The target is a cystatin domain-containing protein from Rhodoferax, possibly just one domain of it: MRNITRVRLAALAIGFALALNSHLKTAHAAELDTQALAGGWSAAGLQDEQIVKAAKFALSEQTRQSQQGLRLLAIKHARQQVVAGMNYSMNLMVQNEGKRRLVIAVVWVKPDGTMELTRWHWV

The starting design is a 68-residue minibinder: MSRERLIKLLKARKQNLKEFKKNDKEYLKELRSTVSKRNRRYIRQDAREMIREYEQEIRFLERQIRKQ

A model of the two together, with the target as the first chain:
């Protein structure tokens, strides 16, 4: 109870795992056990500078990879996880081909500050 | 962590929770037209758990401030 990081470990992959992985529960459970030792997911502020930067990076990188027009409408949820660097998991409302669509995106901010889009999942 | 930094963090977490709840009302409306009923249920359960986590962190920070 003396360390906010330990509280974060308790709360954290549930939304992401449940939203994505009703089909992959066993693999996620093993991943969560490993990350409880290294750090868990915790809620992040929707207007935190690093969250906004990660969301914009996710859109830019996905646009480059998919050649689709994507526009960020809103960040609806955000979580962060201490790793070597930080992982950010975000529920993004995007506009794609004139429609609103929900995405779950994960961005890894590495220790050197560079970013990698590690997951883009159309919900 | 100093008392000053704990108080600043507590204020930030309270504001984050307030904005999260405000955003969550809009999100519920959008989810009904955007995703399946099953996925909406999971996302809504996750939102409730995020609120509990915010509340736990706020209570923890309040306790730490009282101990200083």
């Amino acid at each position: 109870m003396r360390n906010i990081t330990r509280v974060r470990l308790a709360a954290l992959a549930i939304g992401f795992a449940l939203a994505l992985n009703s089909h992959l529960k066993t693999a996620h459970a093993a991943e969560l056990d490993t990350q409880a030792l290294a750090g868990g997911w915790s809620a992040a502020g929707l207007q935190d500078e690093q969250i906004v930067k990660a969301a914009k990076f996710a859109l830019s990188e996905q646009t480059r990879q998919s050649q689709q027009g994507l526009r960020l409408l809103a960040i609806k949820h955000a979580r962060q996880q201490v790793v070597a660097g930080m992982n950010y998991s975000m529920n993004l409302m995007v506009q794609n081909e004139g429609k609103r669509r929900l995405v779950i995106a994960v961005v890894w901010v590495k220790p050197d500050g560079t970013m990698e889009l590690t997951r883009w999942h159309w919900v | 962590m100093s008392r000053e930094r704990l108080i600043k963090l507590l204020k930030a977490r309270k504001q984050n929770l307030k904005e999260f709840k405000k955003n969550d009302k809009e999100y519920l409306k959008e989810l009904r037209s955007t995703v399946s009923k099953r996925n909406r249920r999971y996302i809504r359960q996750d939102a409730r758990e995020m609120i509990r986590e915010y509340e736990q962190e706020i209570r923890f920070l309040e306790r730490q401030i009282r101990k200083q």

The binder lays two helices across the target's loop around Ala43 and the strands bearing Lys76, His77, Arg79, Asn91 and Leu102. Every structure and binding effect described here is predicted by computer, not measured. Each round mutates the baseline, the best binder so far.

## Round 1: A47V/F60E

Problem: In the binder's second helix, Ala47 grazes target His77 and Phe60 has no regular partner. What does A47V/F60E do?

Solution: The predicted effect is strongly negative, and no reliable binding arrangement emerges. Valine is less suited to helices than alanine, and glutamate replaces a nonpolar ring with a charge, but either could be responsible.

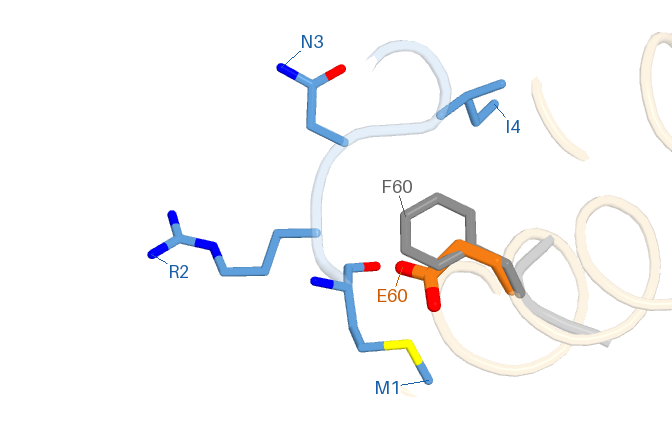
F60E overlaid on the baseline pose near target Met1 to Ile4, with the old side chain gray, the new one orange and target residues blue. Here and below, any dashes link polar atoms that lie close in one sampled model; some don't hold up in repeat predictions, and the text doesn't count them.

## Round 2: E53W

Problem: Binder Glu53, in the second helix, hydrogen bonds to the backbone of target Ala43. How does E53W fare?

Solution: It is predicted to be very damaging, leaving the binder's placement uncertain. Tryptophan is bulky and lacks the carboxylate that probably anchors this spot.

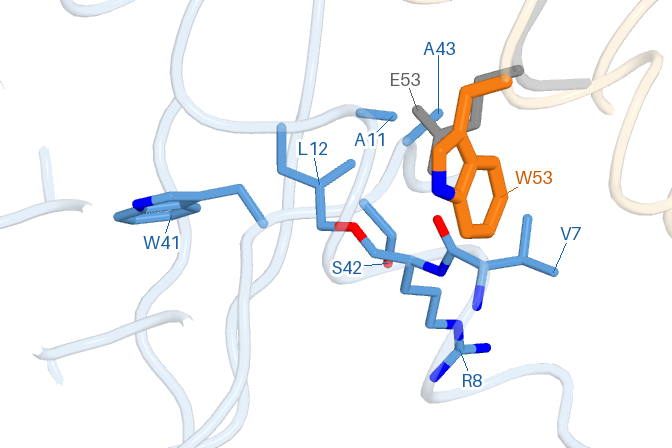
E53W overlaid on the baseline pose near target Trp41, Ser42 and Ala43.

## Round 3: E53G

Problem: What if E53G removes that same side chain altogether?

Solution: Again the predicted effect is strongly negative, with no dependable complex. Glycine can loosen a helix, but since both large and tiny replacements suffer, losing the bond to target Ala43 is the simpler inference.

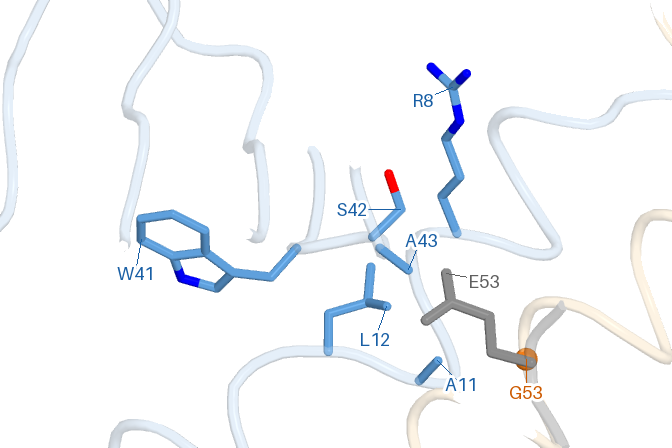
E53G overlaid on the baseline pose near target Trp41, Ser42 and Ala43.

## Round 4: Y27E/L61Y

Problem: Tyr27, in the binder's first helix, rests against target Lys76, His77 and Leu102 and hydrogen bonds to Asn91. Leu61, in the second, makes no lasting contact. What follows from Y27E/L61Y?

Solution: The pair is predicted to be highly damaging, and the binder finds no convincing position. Losing the broad ring at 27 is the likelier cause, though neither mutation is tested alone.

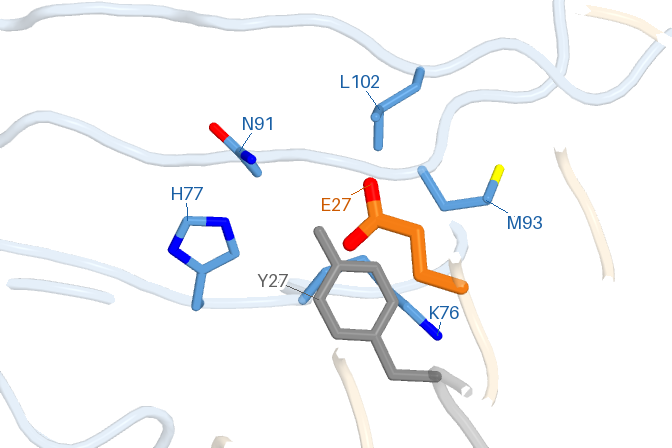
Y27E beside target Lys76, His77, Asn91 and Leu102.

## Round 5: N39I/D46E

Problem: On the binder's second helix, Asn39 touches target Val123, while Asp46 hydrogen bonds to His77 and forms a salt bridge with Arg79. What does N39I/D46E change?

Solution: The predicted effect is positive, and this becomes the baseline. The binder moves somewhat, with Ile39 against target Val123 and Glu46 bonding to target His77, Asn91 and Arg8. A nonpolar partner for valine and a longer reach for the acid may both help.

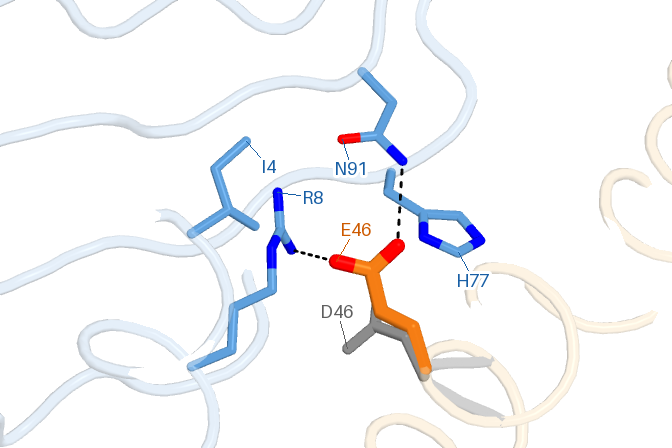
D46E near target Arg8, His77 and Asn91, with the old binder overlaid on the new pose.

## Round 6: Y42A

Problem: Binder Tyr42, in the second helix, now hydrogen bonds to target Thr5. What happens with Y42A?

Solution: The predicted effect is sharply negative, and no trustworthy pose remains. Alanine cannot make that bond, which may help steady this particular baseline.

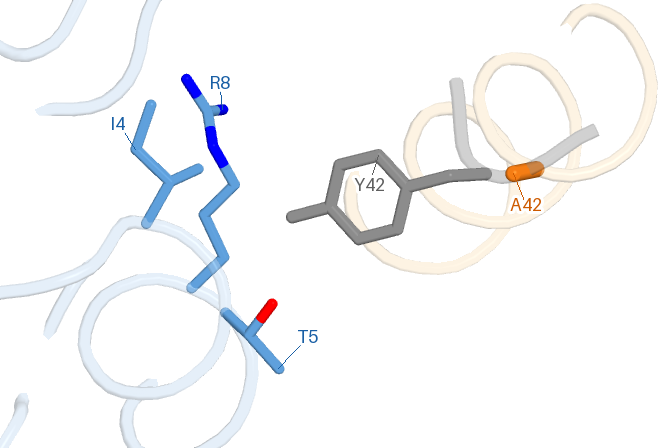
Y42A overlaid on the baseline pose near target Ile4, Thr5 and Arg8.

## Round 7: A12K/E53D

Problem: Ala12, in the binder's first helix, has no consistent partner, while Glu53 bonds to target Ala43's backbone and pairs with Arg79. How does A12K/E53D compare?

Solution: It is predicted to be advantageous, so both mutations are kept. In an adjusted pose, Lys12 just brushes target Asp48, and Asp53 retains the Ala43 bond without the salt bridge. Unlike tryptophan and glycine, aspartate preserves the carboxylate, although the gain cannot be assigned to either mutation.

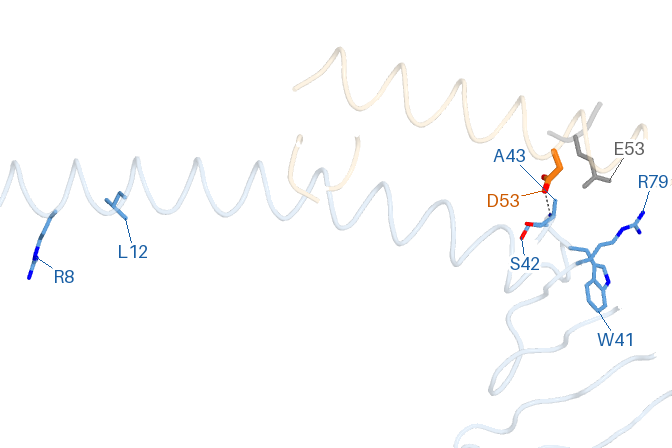
E53D beside target Ser42, Ala43 and Arg79.

## Round 8: Y42A

Problem: In the new baseline, binder Tyr42 has no persistent target contact. What does Y42A do here?

Solution: This time it is predicted to be tolerated, with no clear gain, so the baseline stays. The binder resettles with Ala42 against target His28 and Leu32. The tyrosine apparently matters only when the pose gives it a partner.

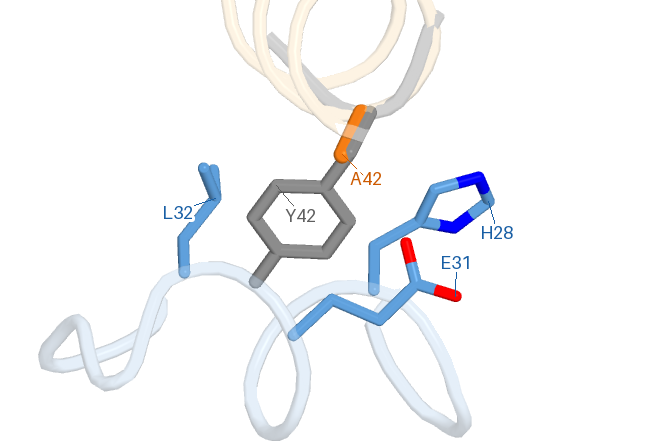
Y42A near target His28, Glu31 and Leu32, with the old binder overlaid on the new pose.

## Round 9: E46I/Q68R

Problem: Binder Glu46 hydrogen bonds to target His77 and Asn91 and lies against Arg79. Gln68, at the binder's tip, is unengaged. What comes of E46I/Q68R?

Solution: A large negative effect is predicted, with no well-defined complex. Isoleucine cannot replace those hydrogen bonds, making position 46 the main suspect.

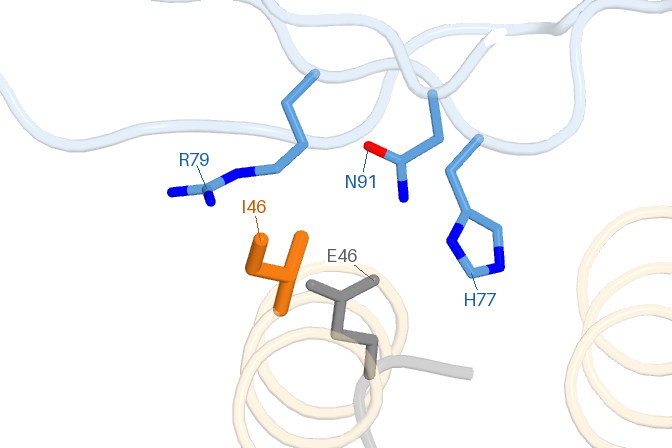
E46I beside target His77, Arg79 and Asn91.

## Round 10: R13K/S33G

Problem: Arg13, in the binder's first helix, hydrogen bonds to target Ala43's backbone. Ser33, in the binder's loop, has no steady partner. What is the effect of R13K/S33G?

Solution: The predicted effect is neutral, and neither mutation is adopted. Neither new residue engages the target, and a shift costs binder Glu30 its salt bridge to target Arg100 and binder Asp53 its bond to target Ala43. The contacts do not explain why these losses cost so little.

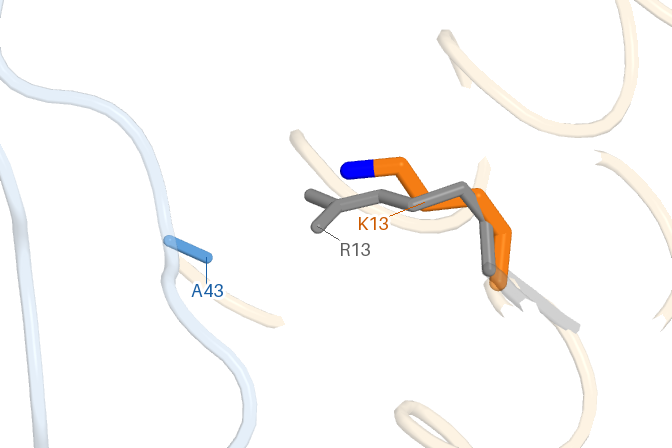
R13K beside target Ala43.

## Round 11: Y54F

Problem: Binder Tyr54, in the second helix, touches target Ala43 and hydrogen bonds to Ala44's backbone. What happens when Y54F removes its hydroxyl?

Solution: The swap is predicted to be tolerated, leaving the baseline unchanged. Phe54 nestles against target Trp41, Ser42, Ala43 and Arg79. As the binder moves, its Arg13 and Asn16 gain contacts on that loop, while its Asn23 loses a bond to target Lys76. The hydroxyl seems dispensable.

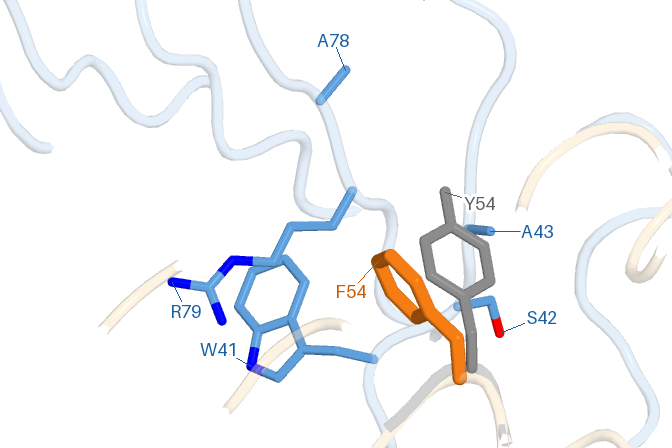
Y54F near target Trp41, Ser42, Ala43 and Arg79, with the old binder overlaid on the new pose.

## Round 12: I43F/M50Q

Problem: In the binder's second helix, Ile43 lightly touches target His77 and Leu102, and Met50 lies across Ala43, His77 and Arg79. How does I43F/M50Q fare?

Solution: It is predicted to be severely damaging, and no credible pose appears. Phenylalanine may crowd the interface, or polar glutamine may fit poorly where methionine sat.

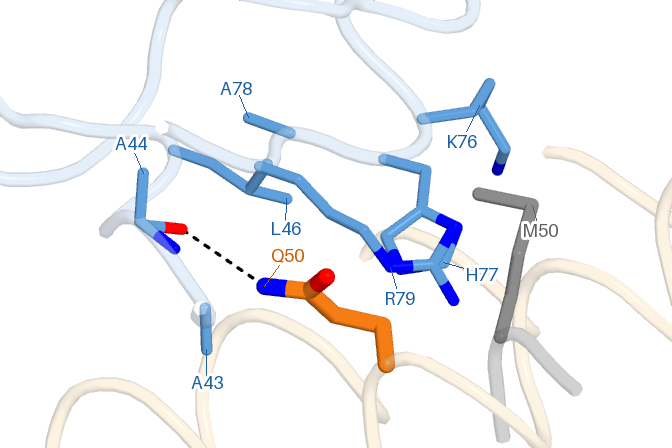
M50Q beside target Ala43, His77 and Arg79.

## Round 13: N16I/E46R

Problem: Asn16, in the binder's first helix, touches target Gly45, while Glu46 bonds to target His77 and Asn91. What does N16I/E46R do?

Solution: The predicted effect is strongly negative. The binder sits differently, with Ile16 against target Trp108 and Glu116, and Arg46 against Gln81. Reversing the charge near target Arg79 plausibly disrupts the original fit, though N16I may contribute.

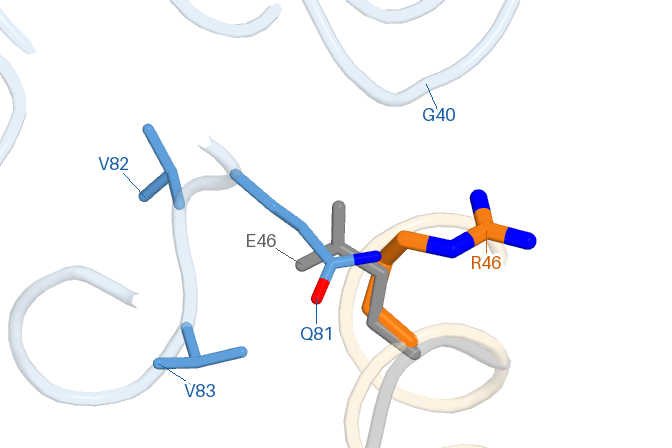
E46R near target Gln81, Val82 and Val83, with the old binder overlaid on the new pose.

## Round 14: F20N

Problem: Binder Phe20, in the first helix, leans on target His77. What does F20N bring?

Solution: It is predicted to be advantageous and joins the baseline. Asn20 still touches target His77 and adds hydrogen bonds to the backbones of Ala44 and Ala78, while a shift rearranges other contacts. The small amide probably satisfies backbone groups that a phenyl ring cannot.

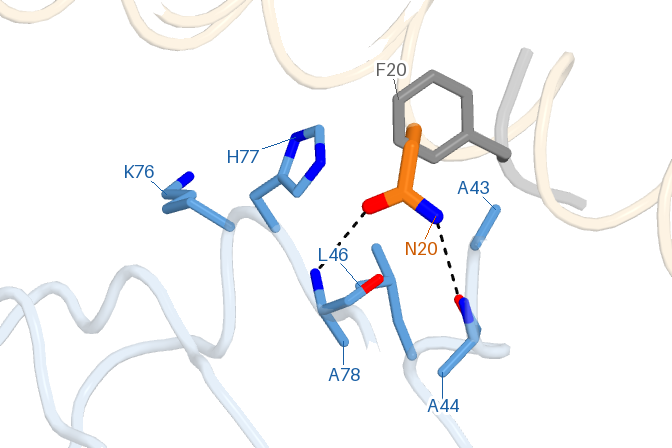
F20N beside target Ala44, His77 and Ala78.

## Round 15: N20H/N23Q

Problem: Binder Asn20 makes those two backbone bonds. One turn along, Asn23 touches target Leu46 and Lys76 and bonds to the latter's backbone. What about N20H/N23Q?

Solution: The predicted effect is negative. In a different pose, His20 touches target His77 without either backbone bond, while Gln23 still meets target Leu46 and bonds to Lys76. The larger side chains may fit the backbone less well.

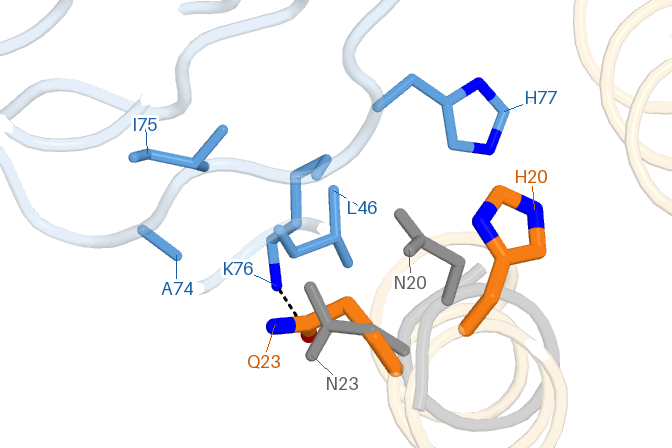
N20H/N23Q near target Leu46, Lys76 and His77, with the old binder overlaid on the new pose.

## Round 16: N23S

Problem: Binder Asn23 still contacts target Leu46 and Lys76. How does shortening it with N23S turn out?

Solution: A positive effect is predicted, and the mutation is carried forward. Ser23 keeps the bond to target Lys76's backbone but no longer touches Leu46. Making that bond with less bulk may let the helix settle more comfortably.

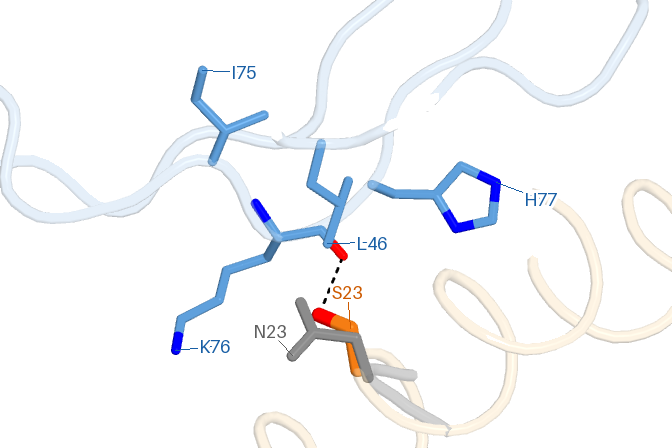
N23S beside target Leu46, Lys76 and His77.

## Round 17: R13T

Problem: Binder Arg13 now rests against target Ser42. What does R13T do?

Solution: It is predicted to be damaging, so arginine stays. Thr13 only skims target Ser42 and Ala43, and as the binder moves, its Glu57 loses a hydrogen bond to target Ser42. Since lysine was tolerated earlier, length or positive charge may be what counts.

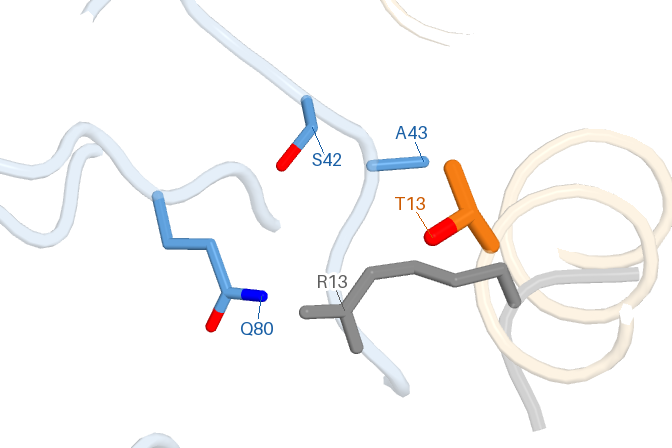
R13T beside target Ser42, Ala43 and Gln80.

## What this target wants

The best design, from round 16, carries A12K/F20N/N23S/N39I/D46E/E53D and is predicted to be far better than the start: MSRERLIKLLKKRKQNLKENKKSDKEYLKELRSTVSKRIRRYIRQEAREMIRDYEQEIRFLERQIRKQ

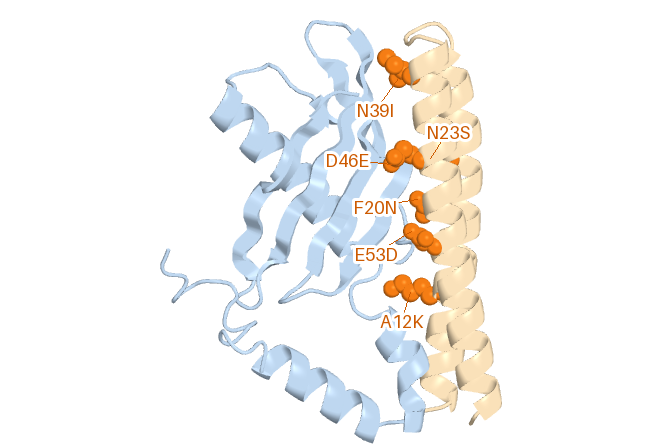
The final complex, with the target pale blue, the binder pale orange and side chains that differ from the start as orange spheres.

The predictions favor small polar side chains facing the target's exposed backbone. Binder Asn20 bonds to target Ala44 and Ala78, and binder Ser23 to target Lys76. Binder Asn16 and Glu19 add backbone bonds along the target's Ala43 to Leu46 loop.

Larger binder residues cover the surrounding surface: Tyr27 meets target Lys76 and Leu102, Met50 meets target His77 and Arg79, and Tyr54 meets target Trp41 to Ala43, where phenylalanine also serves. Binder Ile43 and Phe60 supply nonpolar contacts, while Asp24, Glu30 and Glu57 engage target His77, Lys76 and Ser42, respectively. Evidence for individual residues is weaker where they changed only in pairs or went untested.

The predictions also favor a long, basic residue at binder position 13 and acids at 46 and 53, although neither acid keeps a steady contact in the final model. They argue against tryptophan or glycine at 53, threonine at 13, enlarging 20 and 23 together and, more tentatively, losing the ring at 27 or the acid at 46.